Designing a minibinder against the Deinococcus regulatory protein ArsR

Target sequence: MSERVSTAETGGPPDTCDVRCIHPEAVAAAQRAMPGGDVVAGSAEMFRLLGDPGRLRLLLALRSGELCVCDLAAVTGASESSVSHSLRLLRASRAVRARREGRNMYYALHDGHVEQLLDMMTAHMGEPE

Starting binder sequence: SPYSPREILRAMLALARSMVSGILDALRRGDDDLGDDDREFADRILKRFSAFIPAATRFLASQ

A model of the two together, with the target as the first chain:
């Protein structure tokens, strides 16, 4: 036994947008502007890499200037071993650079590329209350 | 916002190149620079950005 057209009986009109409104010129323009799959995937991976809270806290702390492992642990609330591990990865990937002074190692953002991306991320954070 | 989508992609491309170069240099120097725990991180960066770099370079050149 088939039901009557259930869409007509199931409870009134569609919610927000059951009408299929495709605007061919707008769709075509968006498709032409869409980067290729490898560009999208790499960009997403870059955002994911910078979006790790532990790594991001370290990078944001380093915008203020050079800091040692103890300073970074104090600022971020992470253990020194966790900070040291993250810094080793960030240094190997050239997100940070290190400078030895006496018995201490000081870390900074490696160059303007990582700083520029951090600036882009924070551009809309606004002022503190 | 002071940053265009093109500027953002250019910064990502430059950083991706630097990251890949740094990891390859660390691997060539031996395991002491990258421990076993770090291998997944390194492999991910190399895998994801090796395709990204030439694709983003071509995309930016075509704009």
């Amino acid at each position: 036994m088939s039901e009557r057209v259930s869409t007509a009986e199931t409870g009134g009109p569609p919610d927000t947008c059951d009408v299929r409104c495709i605007h061919p010129e707008a769709v075509a323009a968006a498709q032409r502007a869409m980067p290729g799959g490898d560009v999208v995937a790499g960009s997403a991976e870059m955002f994911r890499l910078l979006g790790d809270p532990g790594r991001l806290r370290l990078l944001l702390a380093l915008r203020s200037g050079e800091l040692c492992v103890c300073d970074l642990a104090a600022v971020t609330g992470a253990s020194e071993s966790s900070v040291s591990h993250s810094l080793r990865l960030l240094r190997a990937s050239r997100a940070v650079r290190a400078r030895r002074e006496g018995r201490n190692m000081y870390y900074a953002l490696h160059d303007g590329h990582v700083e520029q991306l951090l600036d882009m991320m924070t551009a809309h954070m606004g002022e503190p209350e | 916002s002071p940053y265009s989508p093109r500027e953002i992609l250019r910064a990502m491309l430059a950083l991706a190149r630097s990251m890949v170069s740094g990891i390859l240099d660390a691997l060539r120097r031996g395991d002491d620079d990258l421990g076993d725990d770090d291998r997944e991180f390194a492999d991910r960066i190399l895998k994801r950005f090796s395709a990204f770099i030439p694709a983003a370079t071509r995309f930016l050149a075509s704009q």

All structures and binding effects described here are computed predictions, not measurements.

Step 1. The binder receives L9I and R48K. L9, in its first helix, rests on target V39, and R48, in its second, lies against target E45. The variant scores above the starting design and becomes the parent. I9 now also reaches target P35, while K48 keeps the E45 contact. Wider nonpolar coverage may help, though the two mutations cannot be judged separately.

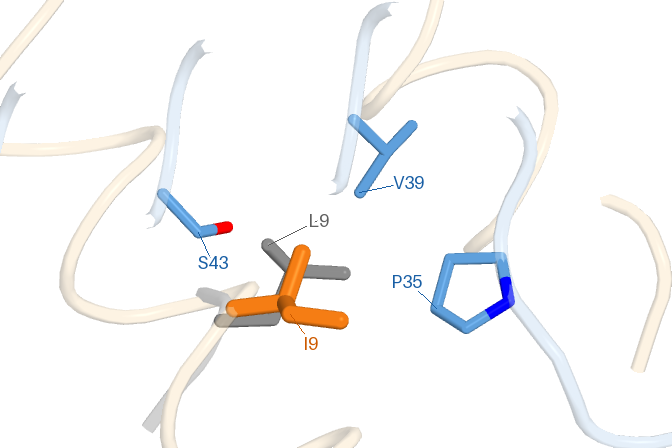
L9I beside target P35, V39 and S43, with the old side chain gray, the new one orange and target residues blue. The close-ups each come from a single predicted structure, whose polar contacts are dashed; the text counts only contacts that most of the models share.

Step 2. M19Q changes a first-helix methionine that packs against target M46, L49 and S93. The result scores far below the parent and is dropped. No reliable bound arrangement emerges. Glutamine is similar in size but polar, so this largely greasy patch probably cannot compensate for burying its amide.

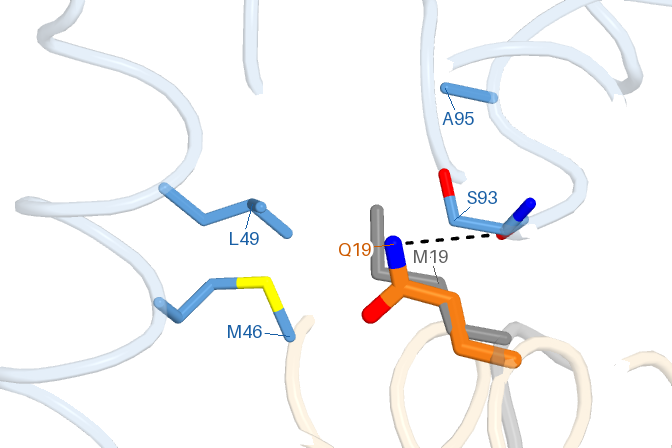
M19Q with target M46, L49, S93 and A95.

Step 3. A56G and F59N alter the binder's second helix, where A56 grazes target V39 and F59 covers target P35. Scoring far below the parent, the pair is discarded. The model cannot place this binder confidently. Glycine may loosen the helix and asparagine removes an aromatic surface; either could be responsible.

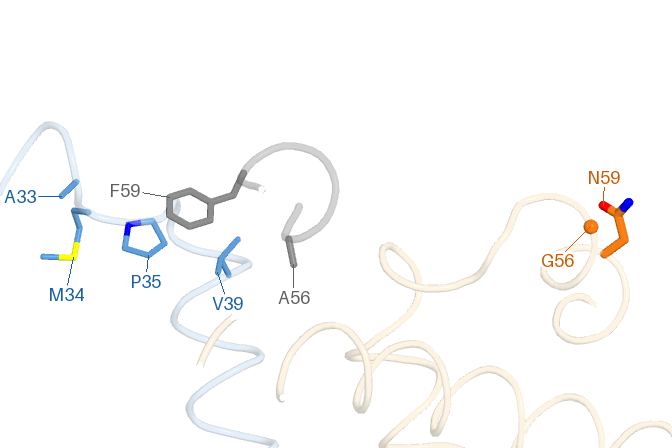
F59N and A56G, overlaid on the parent's pose, near target A33, M34, P35 and V39.

Step 4. M12V shortens a first-helix side chain that touches target S43, M46, F47 and L117. This scores above the parent and is kept. V12 gives up L117, but binder I8 gains target F47, and binder D33 forms a salt bridge with target R91. The smaller residue may let its neighbors settle differently.

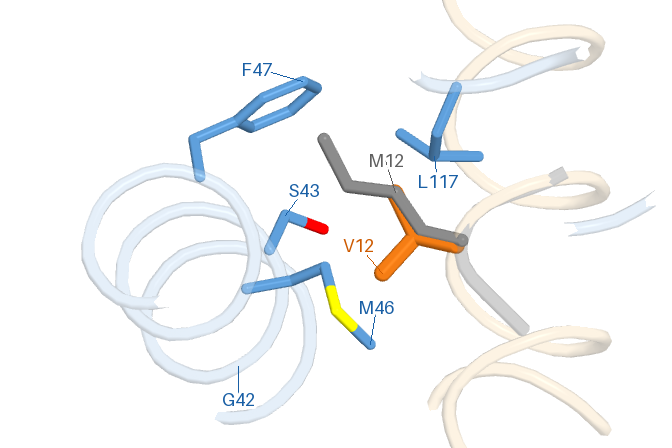
M12V among target G42, S43, M46, F47 and L117.

Step 5. D38M replaces a second-helix aspartate that pairs with target R88 and touches L89. The mutant scores above the parent and takes its place. M38 lies across target R88, L89 and A92, and binder D37 gains a hydrogen bond to target H85. Nonpolar packing apparently outweighs the loss of salt bridges to target R88 and, from binder D33, to R91.

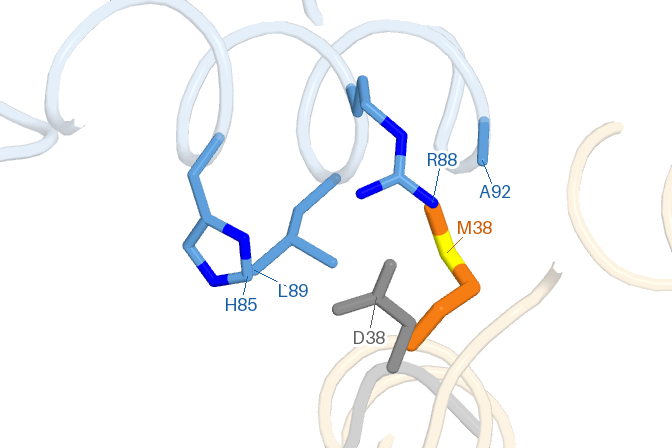
D38M beside target H85, R88, L89 and A92.

Step 6. E7V and A26I change first-helix residues that only brush target M120 and A92, respectively. Together they score below the parent, which stays. V7 remains marginal and I26 presses on A92, but binder I23 loses its backbone hydrogen bond to A92 and its contact with target S93. The larger I26 may displace this segment, although E7V could also contribute.

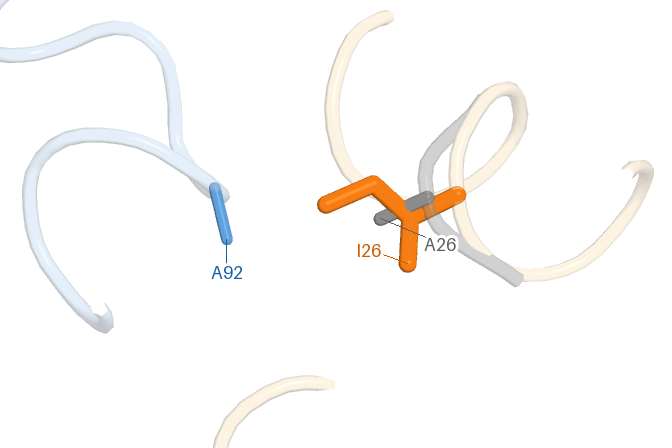
A26I next to target A92.

Step 7. V12M restores methionine where the binder's valine now touches target M46 and F47. The reversal scores below the parent, so valine remains. M12 adds target S43 and L117, yet binder I8 loses target F47, and binder L15 loses target H113 and V114. With these neighbors, the longer side chain seems to gain contacts at their expense.

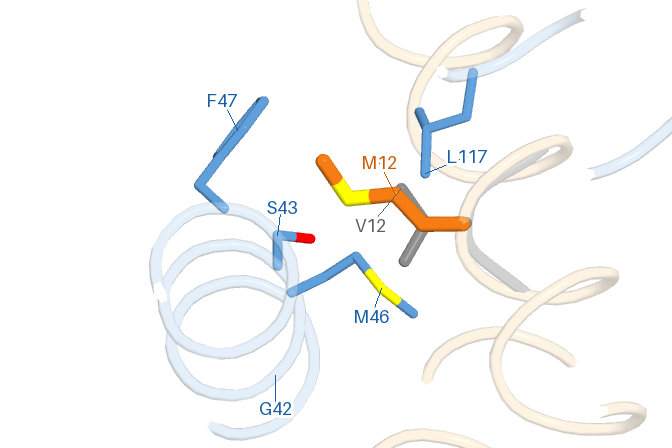
V12M with target G42, S43, M46, F47 and L117.

Step 8. G22W comes with L34S. Binder G22, in the first helix, skims target A92 and R94, while L34, in the loop, barely reaches target R88. This variant scores far below the parent and is set aside. W22 packs against A92 and R94, and S34 has no stable partner. Hydrogen bonds from binder S21 to R94 and binder I23 to A92 disappear, suggesting crowding by the ring, though L34S may share the blame.

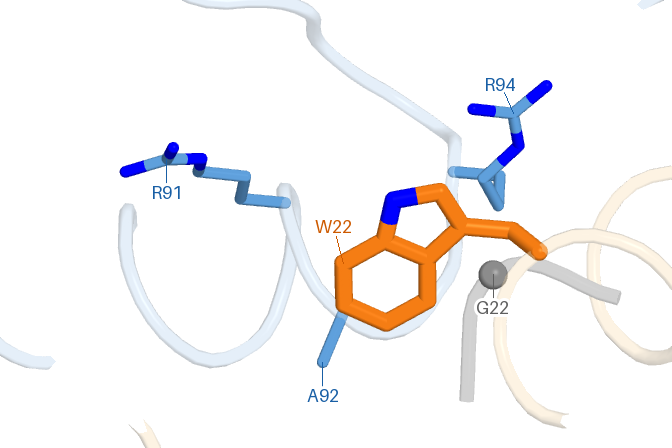
G22W near target R91, A92 and R94.

Step 9. The binder takes M19Q, G22S and A55L. M19 sits on target M46 and S93; G22 lightly touches target A92 and R94, and A55 target D38 and V39. The combination scores far below the parent and goes no further. Its placement is uncertain. M19Q had this effect alone, so little can be learned about the other two.

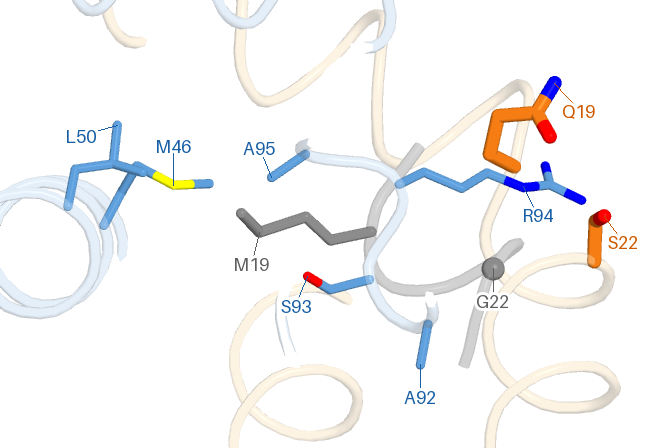
M19Q and G22S, overlaid on the parent's pose, with target M46, L50, A92, S93, R94 and A95.

Step 10. G22Y alone replaces the binder glycine at the edge of target A92 and R94. It scores far below the parent and is not kept. Y22 contacts both, but binder S21 loses its hydrogen bond to R94, and contacts shift along the first helix. Together with step 8, this suggests there is too little room for a large ring.

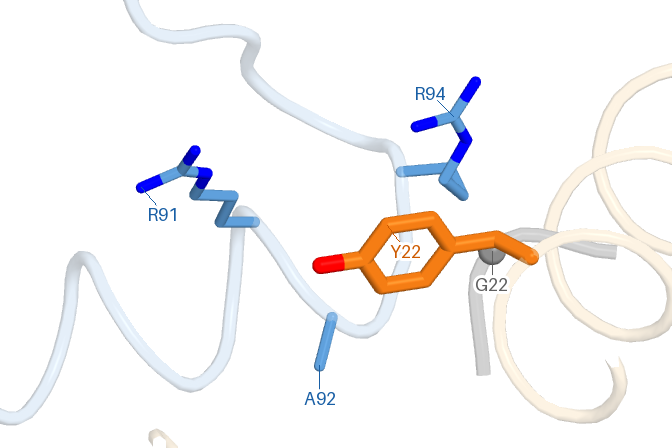
G22Y near target R91, A92 and R94.

Step 11. F41L changes a second-helix phenylalanine resting on target L89 and S93. Leucine scores below the parent, so phenylalanine stays. L41 retains only L89, and binder R44 sits close to the like-charged target R48. The broader aromatic ring probably fills this space more completely.

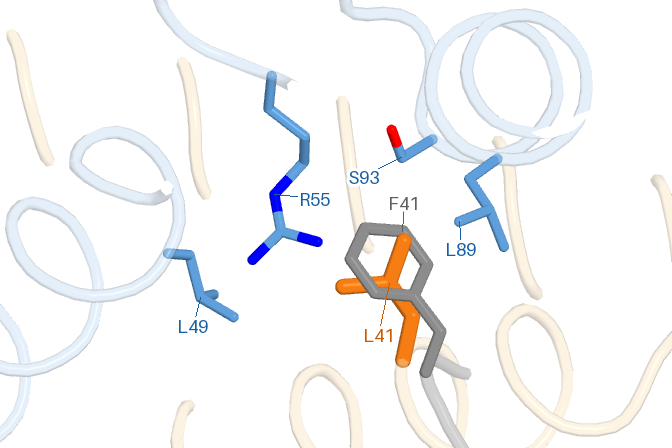
F41L among target L49, R55, L89 and S93.

Step 12. L34A and F52H change the loop leucine that grazes target R88 and a second-helix ring lying on target V39 and G42. The double mutant scores far below the parent and is abandoned. No dependable complex is predicted. Polar histidine may suit that nonpolar surface poorly, but L34 could also support the binder's own fold.

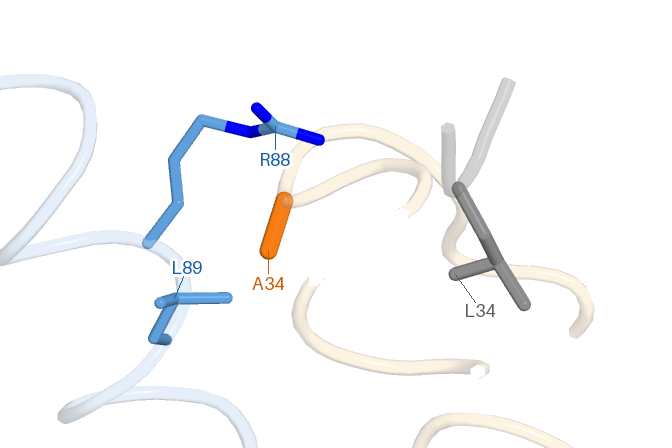
L34A, overlaid on the parent's pose, near target R88 and L89.

Step 13. Y3Q, A14G and F52V are made together. Binder Y3, near the N terminus, touches target M120; A14 meets target H113; and F52 covers target V39 and G42. The parent is retained, as the trio scores far below it. The model finds no convincing placement. Losing two rings and adding a helix-loosening glycine are all plausible causes.

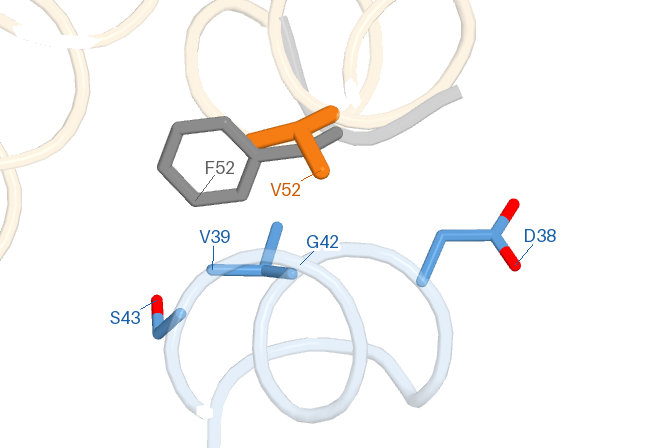
F52V beside target D38, V39, G42 and S43.

Step 14. L15V trims a first-helix leucine surrounded by target M46, H113, V114 and L117. Valine scores above the parent and is carried forward. It touches the same residues, so the contacts do not explain the gain; a smaller side chain may simply fit more comfortably.

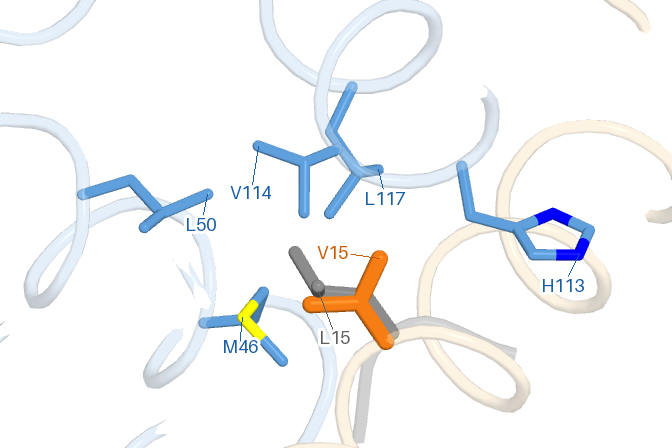
L15V among target M46, L50, H113, V114 and L117.

Step 15. I8F, V12M and A14P all fall in the binder's first helix. I8 touches target F47 and M120, V12 touches target S43, M46 and F47, and A14 touches target H113. The set scores above the parent and replaces it. F8 adds target M121, M12 adds target L117, and P14 keeps H113, although proline usually strains a helix. Methionine at 12 may be better accommodated beside F8 and V15 than it was in step 7, but no single mutation can be credited.

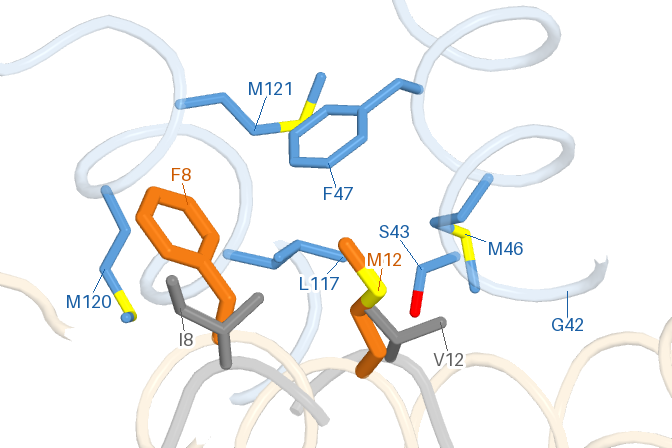
V12M and I8F with target G42, S43, M46, F47, L117, M120 and M121.

Step 16. M12V joins I23L and L34I. Binder M12 contacts target S43, M46, F47 and L117; I23 packs on target A92 and S93, with a backbone hydrogen bond to A92; L34 has no consistent partner. This variant scores below the parent and is dropped. L23 and I34 change no contacts, whereas V12 keeps only M46 and binder F8 trades target M121 for L117. Valine may underfill the site in this setting, though its effect is not isolated.

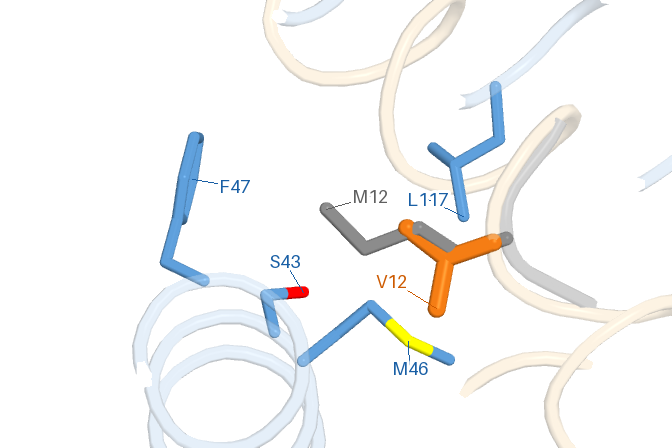
M12V beside target S43, M46, F47 and L117.

The best design overall comes from step 15. It carries I8F, L9I, A14P, L15V, D38M and R48K, scores far above the starting design, and has a confidently predicted interface.

Final binder sequence: SPYSPREFIRAMLPVARSMVSGILDALRRGDDDLGDDMREFADRILKKFSAFIPAATRFLASQ

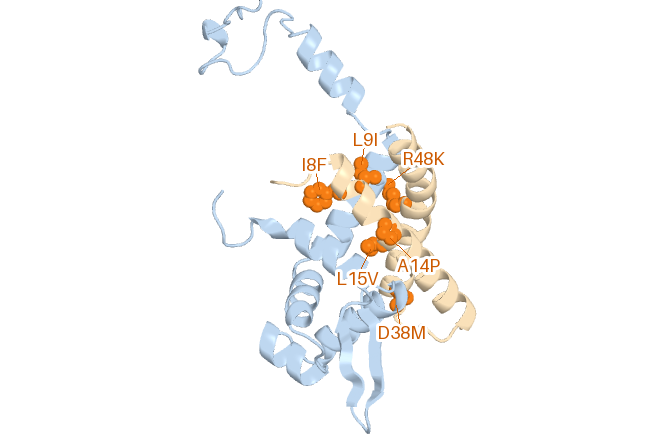
The final complex, with the target pale blue, the binder pale orange and side chains that differ from the start as orange spheres.

For this target, the predictions favor a mostly nonpolar face built from two helices. In the first, binder F8, M12 and V15 cover the patch around target M46, F47, L117 and M120, and M19 extends it to target L49 and S93. Position 19 favors methionine over polar glutamine, position 15 valine over leucine, and the choice between valine and methionine at 12 appears to depend on its neighbors.

In the second helix, the predictions favor methionine over aspartate at 38, against target R88, L89 and A92, and phenylalanine over leucine at 41. Binder I9, F52 and F59 cover target P35, V39 and G42; those two rings look worth keeping, though they were only changed alongside other residues.

Polar contacts complete the modelled interface: binder I23 bonds to the backbone of target A92, and binder D25, D37 and R44 pair with target R94, H85 and E45, respectively. The predictions argue against large rings at binder position 22, polar replacements in the nonpolar face, and added bulk that costs neighboring residues their hydrogen bonds.